# Shaping an antibody Fv against the B5 domain of phenylalanine--tRNA ligase

A protein surface that mixes charged and oily side chains poses a particular problem: a binder has to cover the hydrophobic parts without stripping water from a charge and leaving it unpaired. This largely helical site, on the B5 domain of the phenylalanine--tRNA ligase beta subunit from Streptococcus thermophilus, placed arginine and acidic residues among valines, leucines and tyrosines.

Target sequence: TEPVQVSTSLDYVNVRLGTELTFADIEDVFAKLGFGLTGDADRFTVSVPRRRWDISIQADLVEEIARIYGYEKLPT

Starting Fv: VH: QITLKESGPTLVKPTQTLTLTCTFSGFSLSDGGIEVSWIRQPPGKALEWLASILIFDRKAYNPSLKSRLTVTKDTSKNQVVLTMTNMDPVDTATYYCARLENNALAYWGQGTLVTVSS VL: DIQMTQSPSSLSTSVGDRVTITCRASQDVKFYLAWYQQKPGKAPKLLIYDADKLASGVASRFSGSGSGTDFTFTISSLQPEDVATYFCQQSFSLLTTFGQGTKLEIK

Modelled complex:
Amino acid sequence: TEPVQVSTSLDYVNVRLGTELTFADIEDVFAKLGFGLTGDADRFTVSVPRRRWDISIQADLVEEIARIYGYEKLPT
Amino acid sequence: QITLKESGPTLVKPTQTLTLTCTFSGFSLSDGGIEVSWIRQPPGKALEWLASILIFDRKAYNPSLKSRLTVTKDTSKNQVVLTMTNMDPVDTATYYCARLENNALAYWGQGTLVTVSS
Amino acid sequence: DIQMTQSPSSLSTSVGDRVTITCRASQDVKFYLAWYQQKPGKAPKLLIYDADKLASGVASRFSGSGSGTDFTFTISSLQPEDVATYFCQQSFSLLTTFGQGTKLEIK
């Protein structure tokens, strides 16, 4: 029943996606997913429900952020 | 159990092209979020990063070696392949593949020594 | 390129001693720093990630601290099996780089 805690940074996200997302954008994504979020742009931790066993590392967080943010908004 | 294993020739002549294959067990490259790096270590010397395949199939190369390196992914064989052209005796090293996790190289292959000798 | 400089290059000390190794980055890498242990003939083993987080299965005598450009790796009480070379690595940049290593020996 306990959520998995997964940490990353805004830098990791933006470098991998080629974007300039803000921490507010990150907050919005995880609010839409209903996941807990603590920390700040330098290091934030997402509480991932156990039903999402596919999200366990920071690369998985980036994939979810890309999906919720919108793949069509990403640079080519 | 997650394992990585490097394979390829152990002896290469100068000017030849080295092709090394990293084969993965315990996870699939077709799963999202898998990032893999190639690193080498000349005998008695420091580790040197060569190349990575990151999420979204983004590739990064060591700039001092970029013109000589190509890294590719074959998800059907669960393999990543490194190609390095124009080998020279200074390229003699143990070559490792490793999986990135949590900003670090969490899983390493055993390494394969490649000797470049005229 | 971000250069990583380790200090000292080698260290000889006694079982039970506290060991400290430092790593300095040529520019700010925030907390994106890892520490590895490598024994002769073996692949490196991850000990510390994100500057201060202990990797799974790693003994609690190992720890890391620091941020920005100055990082410290500590073994609180040296054990015989800790004889190895230790490397730091920055992962702030996609162009990840390693320190030159610190060889640790027992007197």

The structures and effects on binding described here came from a prediction model and were never measured, so they are at best plausible estimates. Numbering runs sequentially along each chain and follows no antibody scheme. Each step made one or more substitutions in the parent, meaning the best design up to that point.

1. Heavy-chain N103L replaced a CDR-H3 asparagine that hydrogen-bonded to target Q58. The variant scored below the parent and was dropped. It could not be placed reliably on the target, so its contacts were unknown. Leucine is close to asparagine in size but has no polar group on its side chain, which suggested that the amide was useful here.

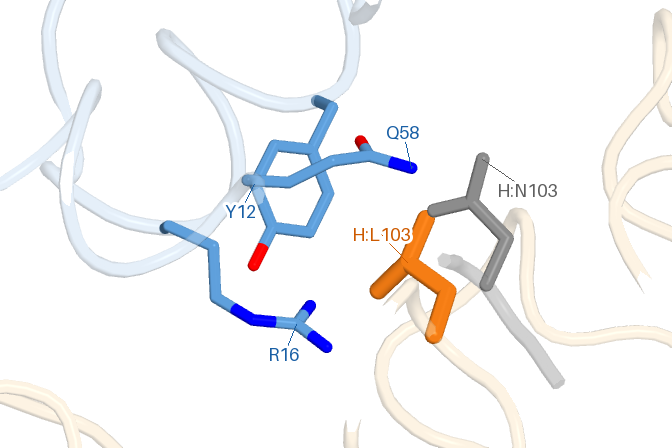
Heavy-chain N103L near target Y12, R16 and Q58, with the old side chain in gray, the new one in orange and target residues in blue. Here and below, any dashes link polar atoms that lie close in one sampled model; the text goes by what most predictions agree on, which may be fewer bonds.

2. Heavy-chain E101D shortened a CDR-H3 glutamate that rested against target I57. The substitution was predicted to be harmless but brought no gain, and the parent stayed. The aspartate only grazed I57, and the hydrogen bond from heavy-chain N103 to target Q58 disappeared. That bond therefore seemed dispensable, and its loss alone probably did not explain step 1.

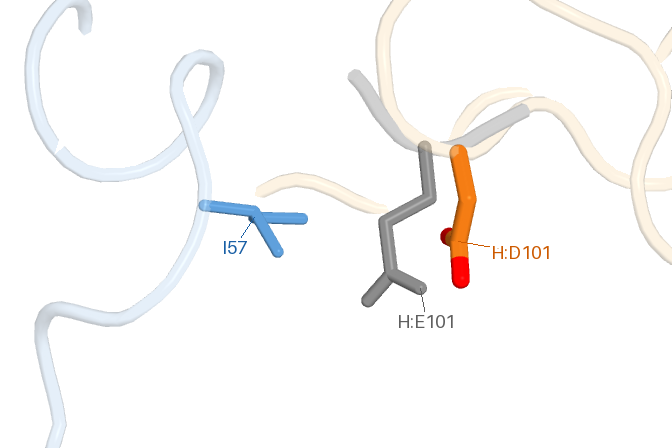
Heavy-chain E101D beside target I57.

3. Light-chain F31Q exchanged a CDR-L1 phenylalanine, which lay against target D42 and R43, for a flexible amide. This was expected to reduce affinity and was not kept. No dependable pose emerged. A flat ring can cover the carbon-bearing parts of charged side chains or support its own loop, and glutamine may have done either job less well.

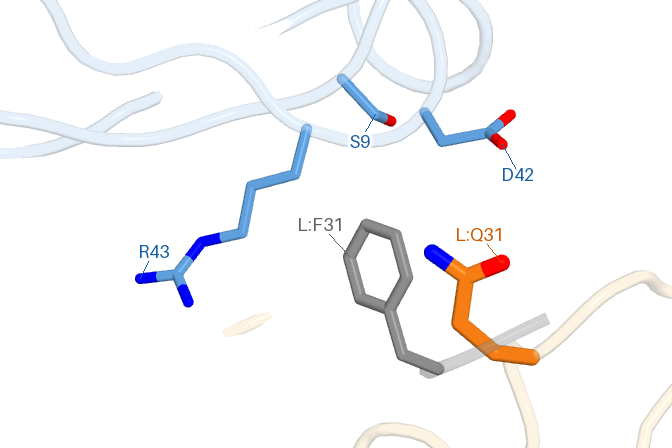
Light-chain F31Q with target S9, D42 and R43.

4. Heavy-chain E35L/light-chain L94W altered both chains. The CDR-H1 glutamate had formed a salt bridge with target R16 and a hydrogen bond with target Y12, while the CDR-L3 leucine had touched target V15. The pair was predicted to destabilize the complex severely and was discarded. The binding geometry became uncertain. Removing the arginine's charge partner and crowding V15 with an indole were both plausible causes, and this step could not separate them.

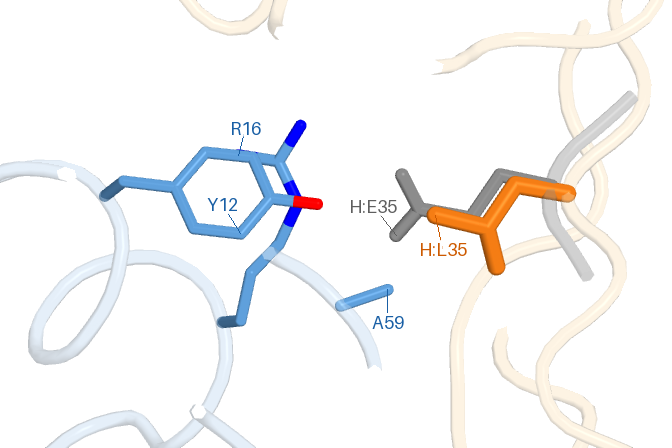
Heavy-chain E35L, with the variant overlaid on the parent's pose, near target Y12, R16 and A59.

5. Heavy-chain E35S changed only the glutamate that engaged target Y12 and R16. It scored far below the parent, which was retained, and gave no trustworthy pose. Serine can form hydrogen bonds, but it is short and neutral, so it probably could neither reach the tyrosine nor balance the arginine.

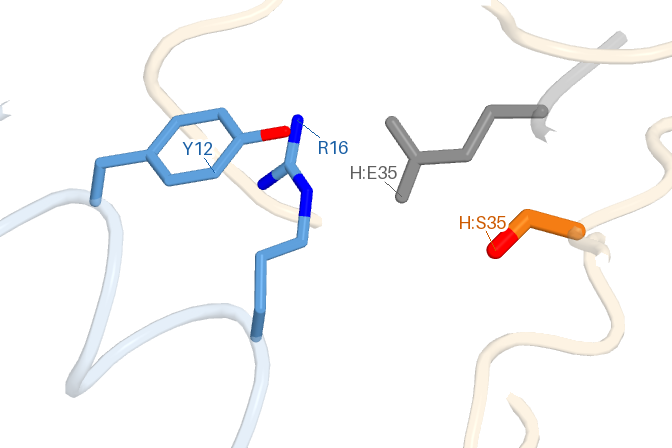
Heavy-chain E35S with target Y12 and R16.

6. Light-chain K53E reversed the charge of a CDR-L2 lysine that sat close to the similarly positive target R43. Predicted affinity was essentially unchanged, so the lysine stayed. The glutamate did form a salt bridge with R43. Water may have screened both the old repulsion and the new attraction, as often happens with exposed charges, leaving little net benefit from an appealing contact.

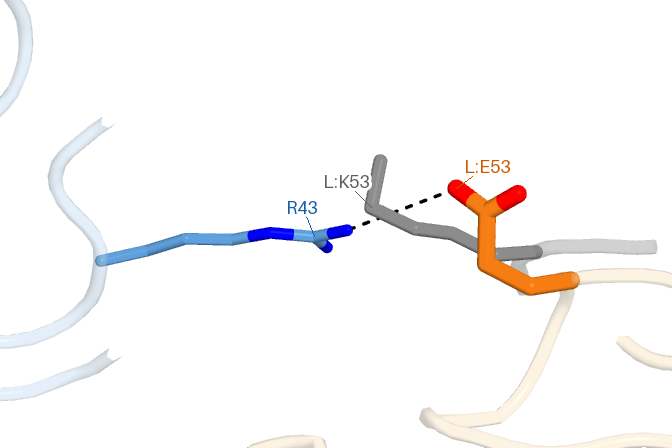
Light-chain K53E beside target R43.

7. Heavy-chain E35Q swapped the glutamate facing target Y12 and R16 for its neutral amide counterpart. The substitution was predicted to be very harmful and was rejected. Again the Fv could not be positioned with confidence. Because glutamine keeps the length and much of the hydrogen-bonding ability of glutamate, the result pointed to the negative charge as the feature that mattered opposite R16.

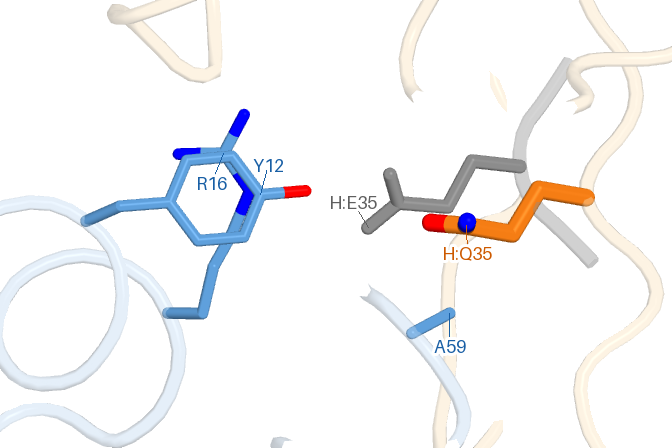
Heavy-chain E35Q among target Y12, R16 and A59.

8. Heavy-chain I55V trimmed a CDR-H2 isoleucine that contacted target R16 and V62. It was expected to enhance affinity, and the variant became the parent. The valine lay against target R16 and A59. Elsewhere, heavy-chain G33 lost its backbone hydrogen bond to target E63, heavy-chain E101 left target I57, and heavy-chain N103 let go of target Q58. The smaller side chain may have allowed a more comfortable seating, but the contacts alone did not account for the gain.

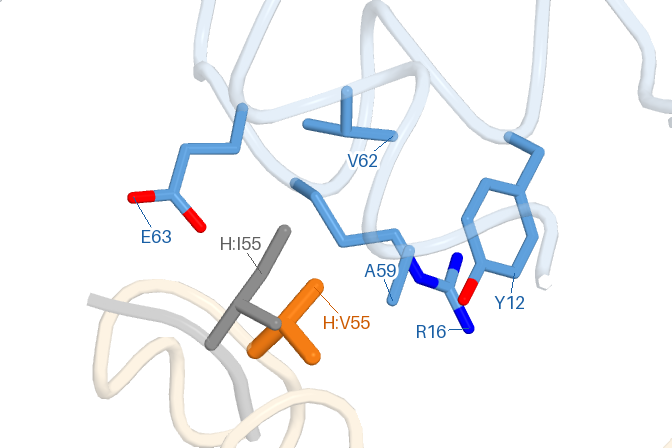
Heavy-chain I55V with target Y12, R16, A59, V62 and E63.

9. Heavy-chain L54I moved the branch point of the neighboring CDR-H2 residue, a leucine that leaned on target R16. The variant scored above the parent and replaced it. The isoleucine itself hardly reached R16, but its surroundings shifted. Heavy-chain V55 traded target A59 for V62 and E63, heavy-chain R58 moved its hydrogen bond from the backbone of target V15 to that of R16, and light-chain K30 lost its salt bridge with target D42. The benefit was probably indirect, perhaps arising from how a beta-branched residue positioned the loop.

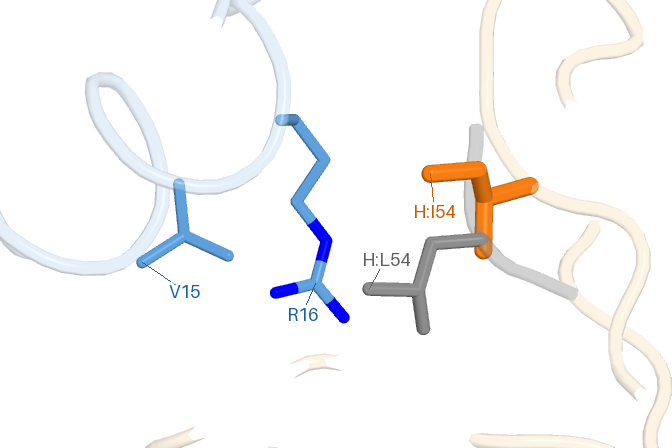
Heavy-chain L54I next to target V15 and R16.

10. Heavy-chain I54F put an aromatic ring where the isoleucine had only brushed target R16. This was predicted to destabilize the complex, so isoleucine remained. The phenylalanine made fuller contact with R16, and heavy-chain F56 reached target V62. However, heavy-chain R58 lost its bond to the R16 backbone, and light-chain F92 separated from target D11. The extra bulk seemed to improve local packing at the expense of the wider fit.

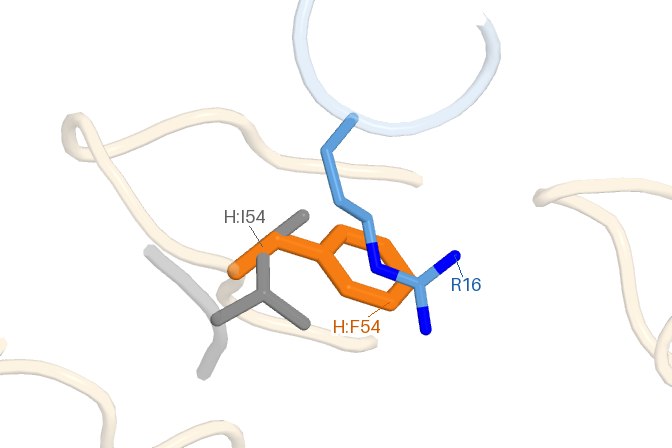
Heavy-chain I54F beside target R16.

11. Light-chain F31H/F92L replaced a CDR-L1 phenylalanine that touched target D42 and a CDR-L3 phenylalanine that touched target D11. Together the substitutions were predicted to be helpful, and both were carried forward. The histidine had no lasting contact with the target, whereas the leucine still met D11. Heavy-chain I54 now settled against target R16, and heavy-chain R58 added hydrogen bonds to the backbone of target L17 and P75. Less hydrophobic bulk beside the aspartates may have let the heavy chain sit better, although neither substitution could be credited alone.

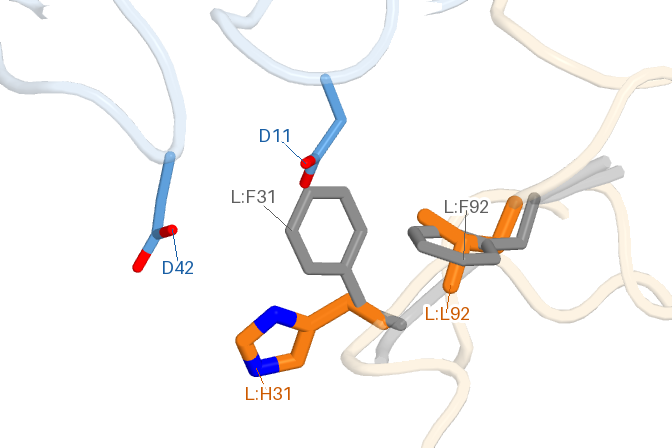
Light-chain F31H/F92L with target D11 and D42.

12. Heavy-chain N103S/light-chain L94V shortened the asparagine, which in this parent was again hydrogen-bonded to target Q58, and the leucine that covered target V15. The combination was expected to reduce affinity sharply and was set aside. The serine scarcely reached Q58, and the valine only skimmed target V15 and R16. Light-chain H31 picked up target D42, but the heavy-chain I54 and R58 contacts gained in step 11 were lost. One or both of the shorter side chains probably failed to brace the Fv in the parent's orientation.

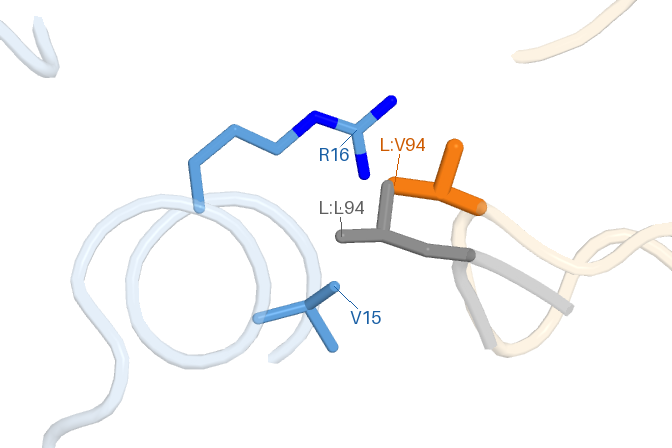
Light-chain L94V near target V15 and R16.

13. Light-chain L92Y introduced a phenol ring in place of the leucine resting on target D11. It scored below the parent, and the leucine was kept. The tyrosine made only glancing contact with target D11 and V15, and heavy-chain R58 lost its bond to the backbone of target P75. Taken with step 11, this suggested that a compact aliphatic side chain fitted here more easily than an aromatic one.

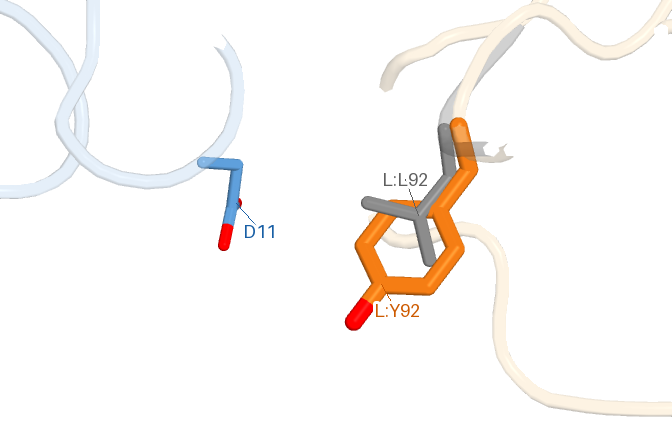
Light-chain L92Y beside target D11.

14. Heavy-chain E35W/light-chain Y32I replaced the glutamate paired with target Y12 and R16, along with a CDR-L1 tyrosine that both touched and hydrogen-bonded to target S9 and D11. The pair was predicted to be harmful and was not adopted. The tryptophan spread across target Y12, R16, A59 and V62, and the isoleucine met Y12. CDR-H2 contacts also rearranged, with heavy-chain R58 giving up the backbone of target L17 and P75 for that of V15. The added nonpolar contact apparently did not repay the lost polar bonds.

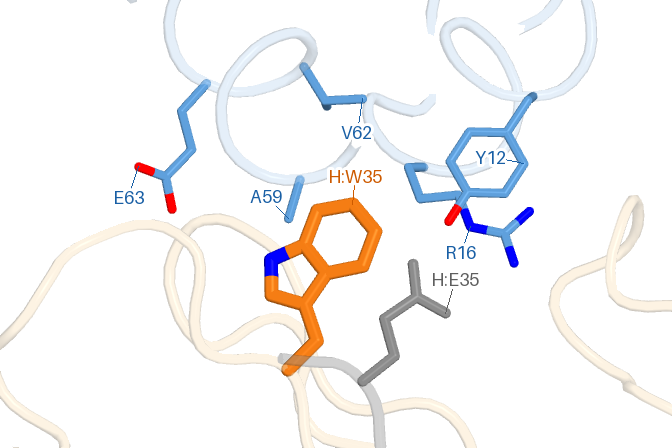
Heavy-chain E35W, from the paired substitution, with target Y12, R16, A59, V62 and E63.

15. Heavy-chain E35W was next made alone, removing the glutamate's bonds to target Y12 and R16 while leaving light-chain Y32 in place. It scored far below the parent and was discarded. The tryptophan covered the same residues as before and hydrogen-bonded to target E63, but like every other replacement at this position it offered R16 no negative charge, the likeliest cause. Light-chain Y32 also lost its hydrogen bond to target D11. Since step 14 had fared less badly, light-chain Y32I may have helped accommodate the tryptophan, which did not imply that it would help the parent.

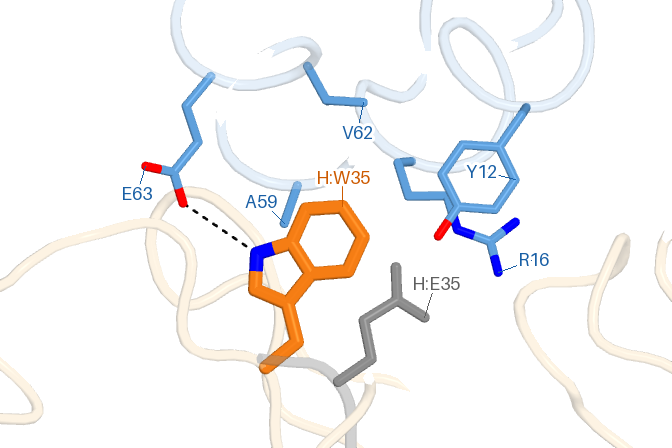
Heavy-chain E35W alone, with target Y12, R16, A59, V62 and E63.

16. Heavy-chain R58K changed the CDR-H2 arginine that lay against target L17 and hydrogen-bonded to the backbone of target R16, L17 and P75. The variant scored about level with the parent, so arginine stayed. The lysine kept only the bond to R16. A long, positive hydrogen-bond donor seemed sufficient, and the L17 and P75 bonds that came and went in earlier steps may have reflected the fit more than they caused it.

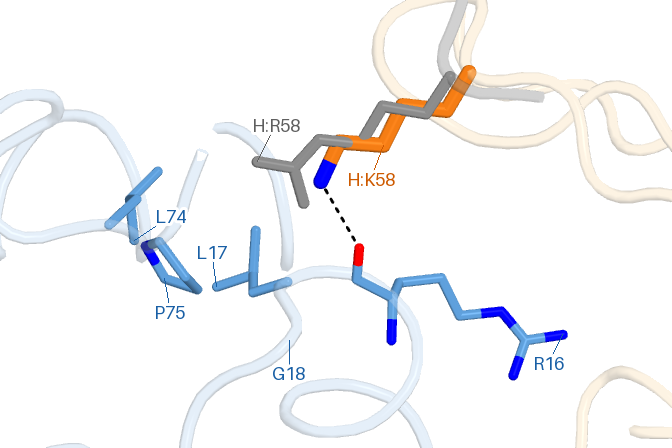
Heavy-chain R58K with target R16, L17, G18, L74 and P75.

17. Light-chain Y32D put a short acid in place of the tyrosine bonded to target S9 and D11. This was expected to reduce affinity, and the parent was retained. The aspartate found no stable partner on the target. Light-chain H31 and D50 made new contacts with target R43, while heavy-chain V55 lost target V62 and heavy-chain R58 lost its bonds to target L17 and P75. Aspartate was probably too short to stand in for the phenol, and its charge may have been unwelcome near D11.

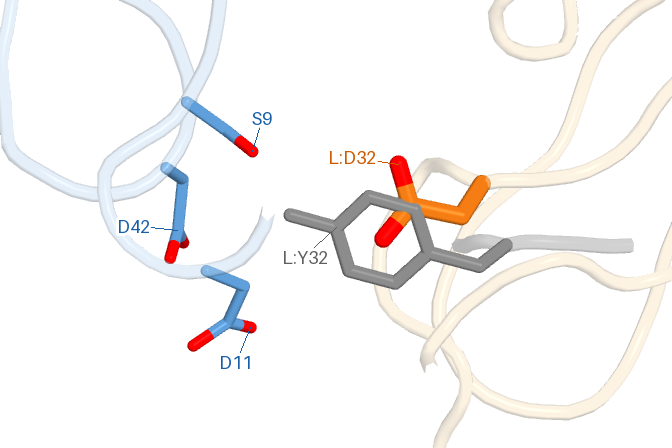
Light-chain Y32D near target S9, D11 and D42.

The best design overall was the one from step 11, carrying heavy-chain L54I/I55V and light-chain F31H/F92L. It scored far above the starting Fv, and its interface was predicted with confidence.

Final Fv: VH: QITLKESGPTLVKPTQTLTLTCTFSGFSLSDGGIEVSWIRQPPGKALEWLASIIVFDRKAYNPSLKSRLTVTKDTSKNQVVLTMTNMDPVDTATYYCARLENNALAYWGQGTLVTVSS VL: DIQMTQSPSSLSTSVGDRVTITCRASQDVKHYLAWYQQKPGKAPKLLIYDADKLASGVASRFSGSGSGTDFTFTISSLQPEDVATYFCQQSLSLLTTFGQGTKLEIK

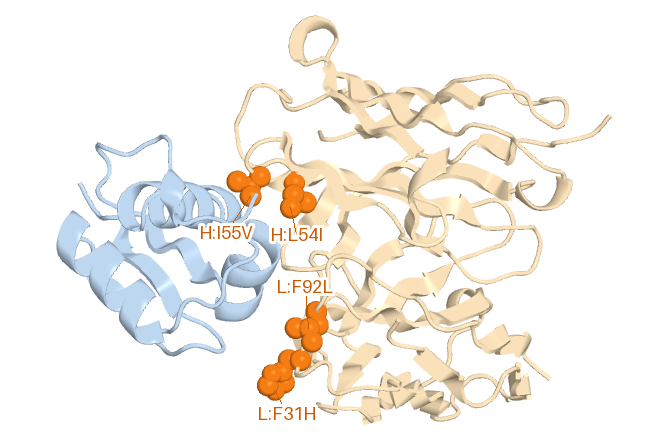
The whole final complex, with the target in pale blue, the Fv in pale orange and the side chains that differ from the start as orange spheres.

For this target, the predictions favored above all a glutamate at heavy-chain position 35, paired with target R16 and Y12. Small, amide and aromatic replacements each carried a large predicted penalty, even when the new residue covered more surface. In CDR-H2 they favored modest beta-branched side chains, isoleucine at heavy-chain 54 and valine at 55, which between them met target R16, V62 and E63. Heavy-chain F56 covered target L17, E63, A66 and Y71, although it was never varied. Either arginine or lysine served at heavy-chain 58 to reach the target backbone.

On the light chain, the favored arrangement surrounded target D11 with a hydrogen-bonding tyrosine at 32, a leucine at 92 and a salt bridge from the untested K30. Histidine at light-chain 31 was accepted alongside that leucine without holding a target contact. Light-chain L94 on target V15 and heavy-chain N103 at target Q58 appeared best left alone, though the former was only ever changed with another residue. The predictions argued against removing the charge opposite target R16, placing large rings at heavy-chain 54 or light-chain 92, and putting a short acid at light-chain 32. They favored small adjustments of shape around an intact polar anchor.